# Tuning an antibody Fv against a DUF4222 protein

The starting design is an antibody Fv that sits against loops and strands of a DUF4222 domain-containing protein from Enterobacterales. All structures and effects described here come from computation, not from experiment.

Starting design: VH: EVQLVESGGGLVQPGRSLRLSCTASGFTFSDFWIDWVRQAPGKGLEWVAEIEPKSAGYHTEYAESVKGRFTISRDDSKSIVYLQMNSLRTEDTALYYCTRPPRGRLSPRPDDRKGVWGKGTTVTVSS VL: DIQMTQSPSSVSASVGDRVTITCRASQSIYDPVNWYQQKPGKAPKLLIYKADILQSGVPSRFSGSGSGTDFTLTISSLQPEDFASYFCQQTLSTPYTFGGGTKVEME

Target: MSKLTAKQFNDKYLVGHTFIYQRSRFLRGGPTVRTLGRAKDEGERTIVEIDIHPYYIDIDTLNC

Computed backbone of the complex, before any changes:
């Protein structure tokens, strides 16, 4: 829904926080991932490094 | 042992269709990304398609050269990934590999940290 | 699309030589770069992923480095089984493009 900025994401979650990789919040489940660095704004996307393939993803795919 | 085995290649005429299969064993298939990569005779490697695991929603991506003609899909109950190839062209002639990217360095199971390739299956498109 | 420019296209070397192969990405891509070895008639074999992570079972004479646009594969002391073709691949974004390859052959 509303997209966090890199600053907002980084203020809310420490590096190493566990998320569910999920393209739709209406899907049940998804791979468990951990962040490996702080989020960065890259044009219209906000990107963060995670511990599994594909390693660099939009924070919009991450849910708690 | 983690294995990927491709099948379904053959000789076909331009404009025809062919379906490749990739049978997986030795790992929890439904948790992994699977890719198709091809290699034309005497040439380099070209990425063709990827399908996400069930848990991530089965999202698919394609190389521009095959978009609209090829469809990647999977049947997790059989541990098979398919590549449906329609409207084949001579430039689709290649050895087609099924691959599994490594999950990640921190994954707890050692076999999940390995990138795995099959032996390939040959597709020849010729009139 | 992200292009991977690999060089050299071939290198002649002797056993014991240090061999360096480079790939340059057409834009900055952080570090998701794989390196593969391929021998004639065989499938590619992953050596290194994410620029510098050595896959288990791969000899320690292989190493990778780089971040951003410039990436290298180094073989510190070439062995007879290392004569092969080598490919880089970026996996930041689809299409996951490969470099053109480098053939390492006996001098």
């Amino acid at each position: 829904m509303s997209k966090l900025t890199a600053k907002q994401f980084n203020d809310k979650y420490l590096v190493g926080h566990t998320f569910i990789y999920q393209r739709s919040r209406f899907l049940r489940g998804g791979p468990t991932v951990r962040t490996l660095g702080r989020a960065k704004d890259e044009g219209e996307r906000t990107i963060v490094e995670i511990d599994i393939h594909p390693y660099y993803i939009d924070i919009d795919t991450l849910n708690c | 042992e983690v294995q990927l085995v491709e099948s379904g290649g053959g000789l076909v005429q331009p404009g025809r269709s062919l379906r490749l299969s990739c049978t997986a064993s030795g790992f929890t298939f439904s948790d992994f990304w699977i890719d198709w990569v091809r290699q034309a005779p005497g040439k380099g490697l070209e990425w063709v398609a990827e399908i996400e695991p069930k848990s991530a929603g089965y999202h698919t991506e394609y190389a521009e050269s095959v978009k609209g003609r090829f469809t990647i899909s999977r049947d997790d109950s059989k541990s098979i990934v398919y590549l449906q190839m329609n409207s084949l062209r001579t430039e689709d002639t290649a050895l087609y590999y099924c691959t599994r990217p490594p999950r990640g360095r921190l994954s707890p199971r050692p076999d999940d940290r390995k990138g795995v390739w099959g032996k390939g299956t040959t597709v020849t498109v010729s009139s | 699309d992200i292009q991977m420019t690999q060089s050299p296209s071939s290198v002649s070397a002797s056993v014991g030589d240090r061999v360096t192969i480079t790939c340059r990405a057409s834009q900055s891509i952080y570090d998701p770069v794989n390196w593969y070895q391929q021998k004639p008639g065989k499938a590619p074999k992953l050596l290194i992923y994410k620029a510098d992570i050595l896959q288990s079972g791969v000899p320690s004479r292989f190493s990778g480095s780089g971040s951003g646009t410039d990436f290298t594969l180094t073989i510190s002391s070439l062995q007879p089984e290392d004569f092969a073709s080598y490919f880089c691949q970026q996996t930041l974004s689809t299409p996951y493009t490969f470099g053109g390859g480098t053939k390492v052959e006996m001098e």

Binder residues are marked HC (heavy chain) or LC (light chain), and unmarked residues are the target's. Numbering is sequential along each chain.

HC W33 lies against Y21, I52, H53 and P54, while CDR-H2 reaches Y21, R23, G30 and P31. HC E50 and the CDR-H3 backbone hydrogen-bond to H53. CDR-L1 gathers around Y56, and LC K50 forms a salt bridge with E49.

Each candidate is built on, and compared with, the template: the best design so far.

## Candidate 1

Does swapping LC Y to H at position 30 and LC D to V at position 31 cost any binding?

Prediction: Yes, binding is lost, and the template stays.

LC H30 still touches E42 and Y56 and adds I47, but the hydrogen bond to E42 goes. LC V31 removes a negative charge near E49, yet cannot hydrogen-bond to Y56 as aspartate does. The pose also shifts, costing HC W33 and HC E52 contacts with Y21, so the cause may not be local.

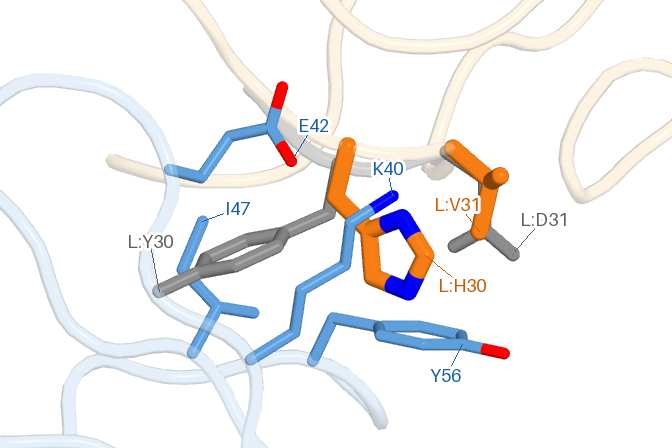
LC Y30 to H and LC D31 to V near K40, E42, I47 and Y56, with old side chains gray, new ones orange and target residues blue. Dashes in these pictures mark polar contacts in a single prediction; a bond that most other predictions lack is treated as absent in the text.

## Candidate 2

Would the Fv bind better or worse after HC H to T at position 59 and LC Y to E at position 96?

Prediction: Worse, so neither swap is kept.

The short threonine only grazes R23, where histidine rests against it, and glutamate gives up the tyrosine's contact with H53. Hydrogen bonds from HC E50 to H53 and HC E52 to Y21 also disappear, suggesting that one or both rings support their neighbours.

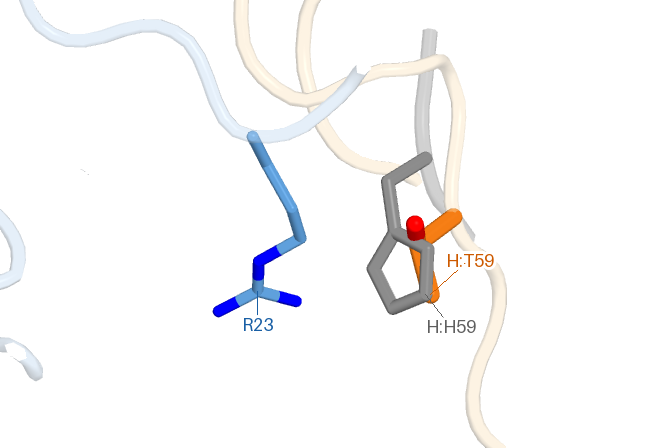
HC H59 to T beside R23.

## Candidate 3

Would a variant with HC P to N at position 101 and HC P to I at position 102 bind less well than the template?

Prediction: Yes, far less well, and it is dropped.

In the template, HC P101 touches H53 and the HC P102 backbone bonds to Y55. The variant cannot be placed reliably. Proline restricts the backbone, so this pair may hold CDR-H3 in shape.

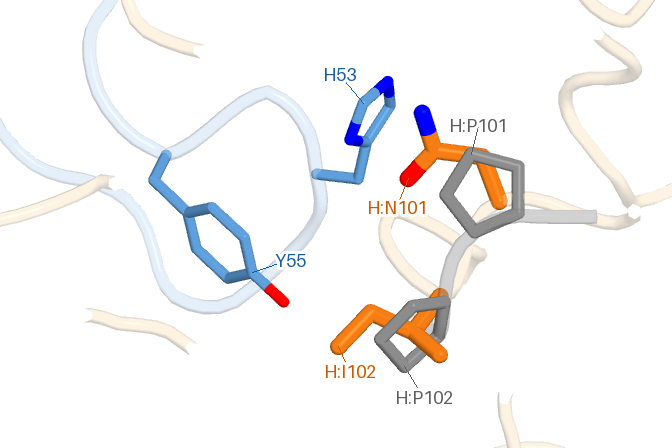
HC P101 to N and HC P102 to I, with H53 and Y55.

## Candidate 4

What do HC S to N at position 55 and LC T to I at position 91 do to affinity?

Prediction: They raise it, and both enter the template.

HC N55 keeps the serine's contact with G30, adds P31 and makes a backbone hydrogen bond with Q22. LC I91, like the threonine, only brushes the target, while LC Y30 gains I47. The contacts point toward the asparagine, but neither swap is tested alone.

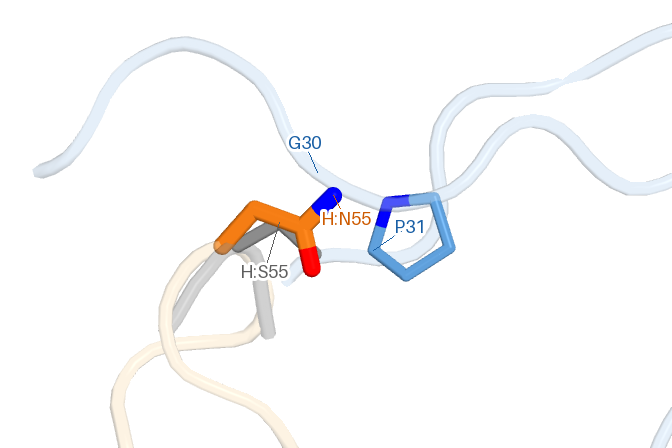
HC S55 to N beside G30 and P31.

## Candidate 5

Which direction does binding move with HC N to E at position 55 and LC P to V at position 32?

Prediction: Downward, leaving the template unchanged.

HC E55 still meets G30 and P31 but lacks the bond to Q22. LC V32 touches Y55 as well as Y56, while neighbouring LC D31 lets go of Y56. Either loss could matter.

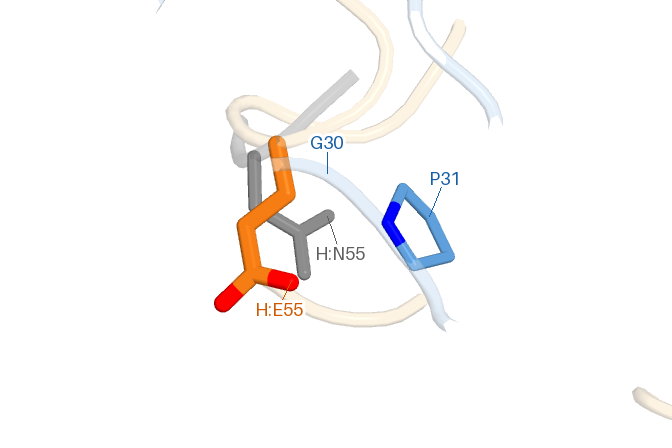
HC N55 to E beside G30 and P31.

## Candidate 6

Is there a binding cost to HC P to Q at position 101 and LC P to I at position 32?

Prediction: Yes, a large one, and both are discarded.

The prolines sit against H53 and Y56 respectively. Without them no dependable pose emerges, perhaps because the loops need their stiffness.

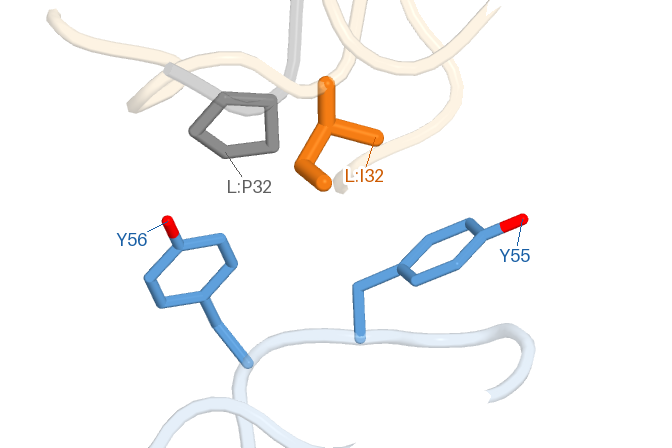
LC P32 to I, with Y55 and Y56.

## Candidate 7

Is binding better or worse after HC R to Y at position 103 and HC L to F at position 106?

Prediction: Better, and this becomes the template.

HC Y103 preserves the arginine's contact with I52 and its backbone-to-backbone bond with H53. HC F106 settles against L36 and D51, where leucine hardly reaches D51. Broad rings plausibly cover this patch more fully, though their separate contributions are unknown.

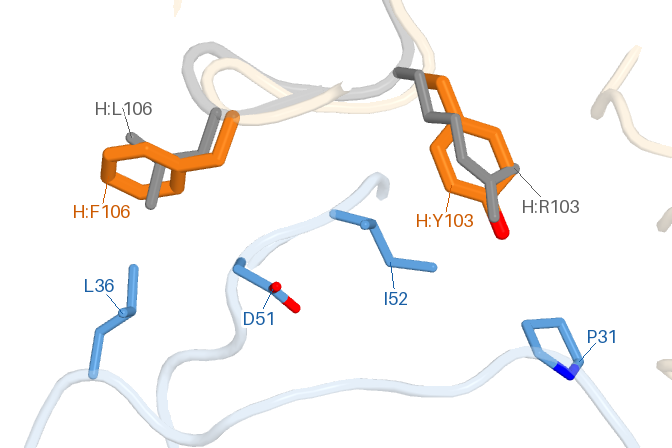
HC R103 to Y and HC L106 to F among P31, L36, D51 and I52.

## Candidate 8

Would HC W to Y at position 33 with LC Y to F at position 49 bind less well than the template?

Prediction: Yes, much less well, so the template stands.

Tryptophan spans Y21, I52 and H53, whereas the smaller tyrosine meets H53 and P54. HC N55 also loses its bond to Q22. Either ring at LC position 49 merely skims Y55, making the missing tryptophan the likelier cause.

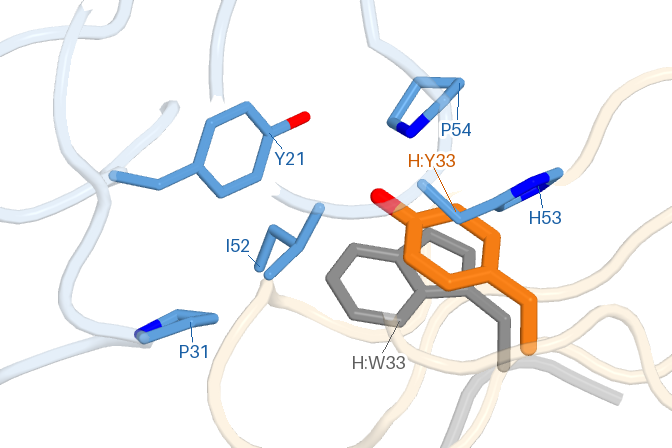
HC W33 to Y among Y21, P31, I52, H53 and P54.

## Candidate 9

What happens to affinity with LC P to W at position 32 and LC K to R at position 50?

Prediction: It falls sharply, and neither is retained.

The proline lies against Y56, and the lysine touches Y55 while pairing with E49. Bulkier replacements might crowd this area, but there is no trustworthy pose to show it.

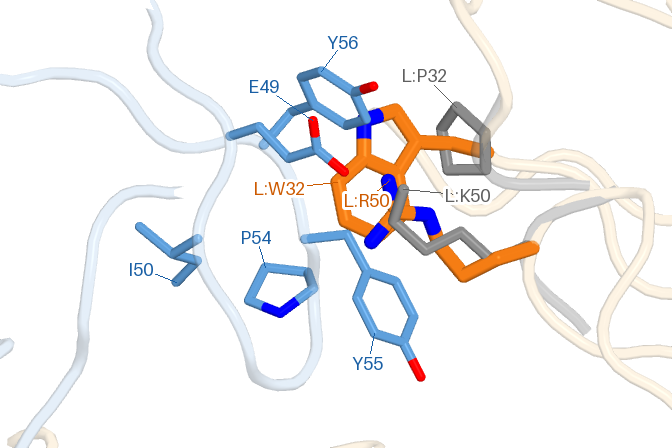
LC P32 to W and LC K50 to R, with E49, Y55 and Y56.

## Candidate 10

Which way does binding go with HC E to W at position 52 and LC K to Y at position 50?

Prediction: Steeply downward, and both are set aside.

HC E52 hydrogen-bonds to Y21 and pairs with R23, while LC K50 pairs with E49. Neutral rings can form neither salt bridge, which may be why the variant finds no convincing placement.

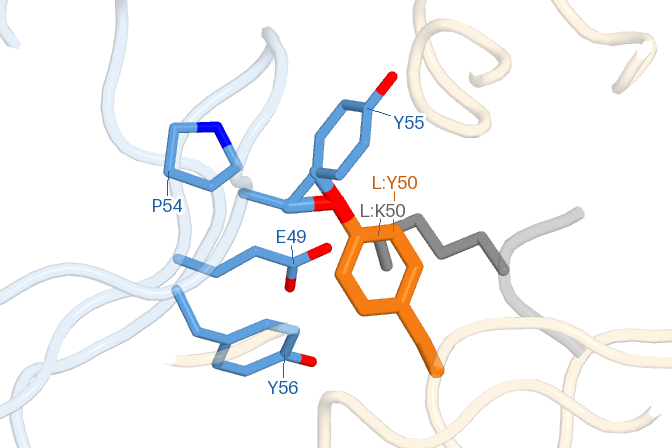
LC K50 to Y, with E49, P54, Y55 and Y56.

## Candidate 11

Do LC D to F at position 31 and LC Y to I at position 49 cost anything in binding?

Prediction: Yes, a great deal, so the template remains.

Phenylalanine removes the like charge near E49 but cannot supply the aspartate's hydrogen bond to Y56. LC Y49 has little contact to lose. The new pose is too uncertain for contacts to explain the result.

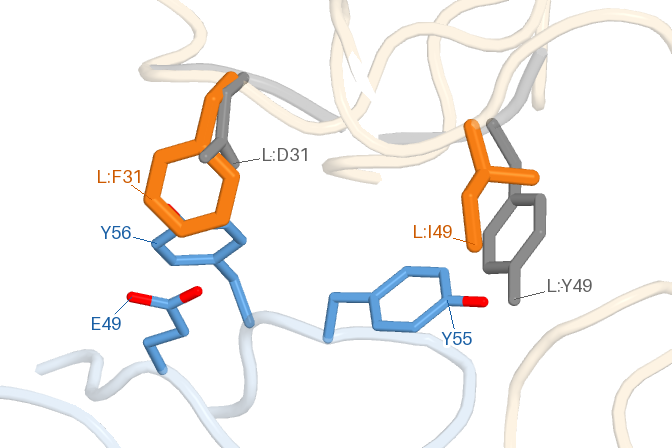
LC D31 to F and LC Y49 to I, with E49, Y55 and Y56.

## Candidate 12

Would binding be better or worse after HC R to K at position 105 and LC P to I at position 32?

Prediction: Far worse, and neither carries forward.

Both side chains at HC position 105 scarcely meet D51. LC I32 adds Y55 to its Y56 contact, but LC D31 loses its hold on Y56, just as with valine in candidate 5. This suggests that the proline positions its neighbour.

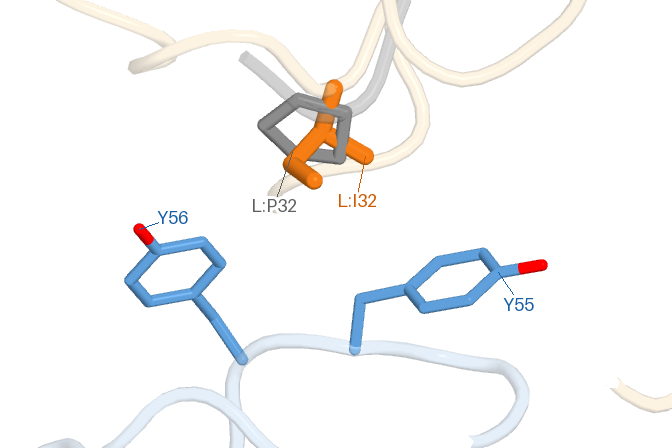
LC P32 to I beside Y55 and Y56.

## Candidate 13

Would LC Y to R at position 30 with LC K to R at position 50 bind less well than the template?

Prediction: Yes, by a wide margin, and the pair is dropped.

LC R30 keeps K40 and bonds to the R38 backbone but abandons E42, I47 and Y56. LC R50 retains the E49 salt bridge without the packing against Y55. LC D31 also loses packing with Y56, so poorer coverage of these tyrosines is a likely reason.

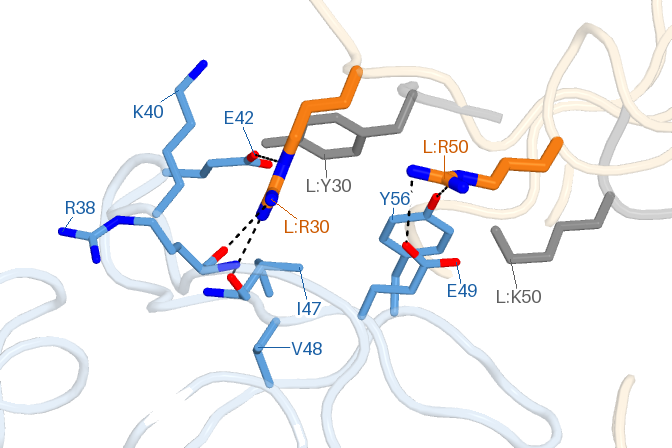
LC Y30 to R and LC K50 to R among R38, K40, E42, E49 and Y56.

## Candidate 14

What do HC E to Y at position 50 and HC Y to Q at position 103 do to affinity?

Prediction: They reduce it greatly, and the template stays.

HC Y50 forfeits the glutamate's hydrogen bond to H53. HC Q103 keeps its backbone bond there but leaves I52, and HC W33 loses Y21 and I52. The grip around I52 and H53 appears to loosen as a whole.

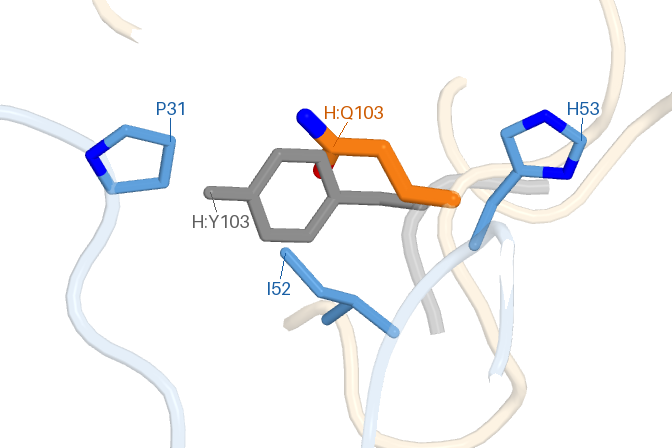
HC Y103 to Q near P31, I52 and H53.

## Candidate 15

Which direction does binding move with LC L to Y at position 92 and LC S to N at position 93?

Prediction: Upward, and both join the template.

LC Y92 takes over the leucine's contact with Y56, perhaps offering a broader surface. LC N93 just reaches R45, where serine has no steady contact. LC I91 gains P54 while LC Y30 loses I47. These modest changes do not single out a cause.

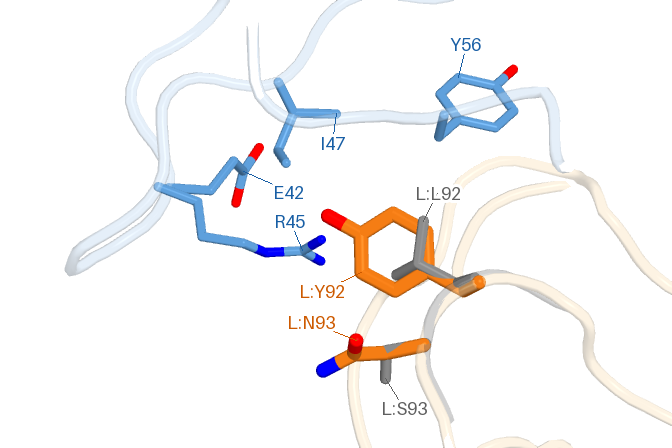
LC L92 to Y and LC S93 to N near E42, R45, I47 and Y56.

## Candidate 16

Does swapping LC Y to F at both position 30 and position 92 cost any binding?

Prediction: No, binding roughly holds, though the template keeps its tyrosines.

Both phenylalanines still lie against Y56. LC F30 retains K40 but loses E42, including the hydrogen bond. The rings therefore seem to matter more than their hydroxyls.

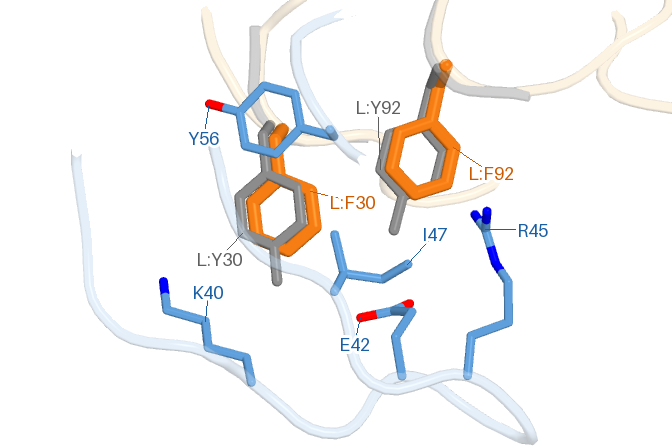
LC Y30 to F and LC Y92 to F near K40, E42 and Y56.

## Candidate 17

Would the Fv bind better or worse after HC A to L at position 56 and LC Y to Q at position 92?

Prediction: Much worse, so neither is adopted.

Polar LC Q92 largely gives up the ring's contact with Y56. HC L56 meets Y21 and P31 as alanine does, but HC W33 and HC E52 lose Y21, possibly through crowding. Either swap could be responsible.

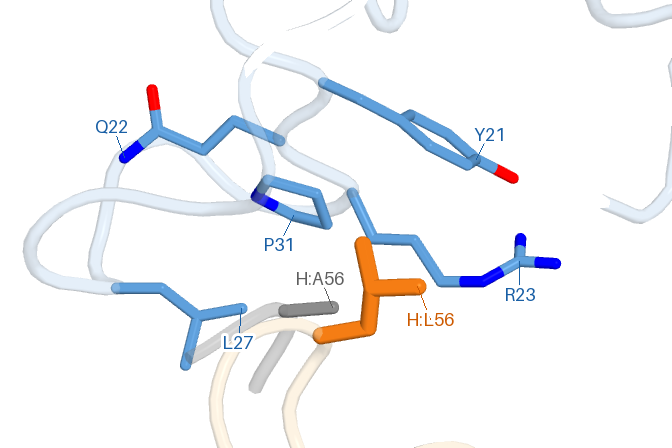
HC A56 to L near Y21, R23 and P31.

## What does this target want from a binder?

The best design is candidate 15, predicted to bind far better than the start. It carries HC N55, HC Y103, HC F106, LC I91, LC Y92 and LC N93.

Final design: VH: EVQLVESGGGLVQPGRSLRLSCTASGFTFSDFWIDWVRQAPGKGLEWVAEIEPKNAGYHTEYAESVKGRFTISRDDSKSIVYLQMNSLRTEDTALYYCTRPPYGRFSPRPDDRKGVWGKGTTVTVSS VL: DIQMTQSPSSVSASVGDRVTITCRASQSIYDPVNWYQQKPGKAPKLLIYKADILQSGVPSRFSGSGSGTDFTLTISSLQPEDFASYFCQQIYNTPYTFGGGTKVEME

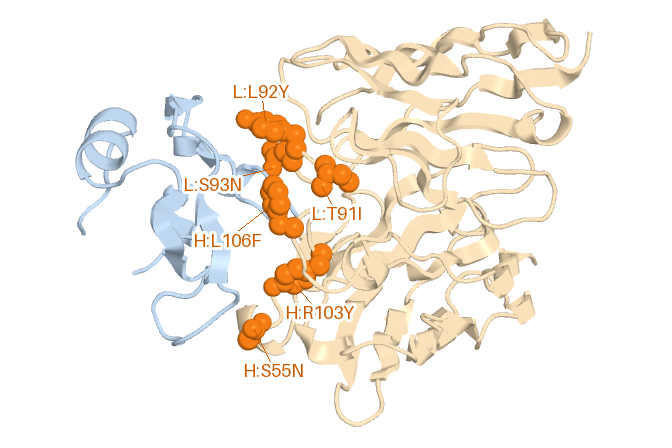
The final complex, with the target pale blue, the binder pale orange and side chains that differ from the start as orange spheres.

Around Y21 and the stretch from D51 to H53, the predictions favor aromatic cover from HC W33, HC Y103 and HC F106, with HC N55 and a small HC A56 beside P31. At Y56 they favor tyrosine or phenylalanine at LC positions 30 and 92, plus a hydrogen bond from LC D31. They also favor keeping the polar pairs: HC E50 with H53, HC E52 with Y21 and R23, and LC K50 with E49.

They disfavor replacing the prolines at HC positions 101 and 102 or LC position 32, putting rings in place of the charged partners, and trading interface rings for flexible polar side chains. Because all swaps come in pairs, each single-position preference remains an inference.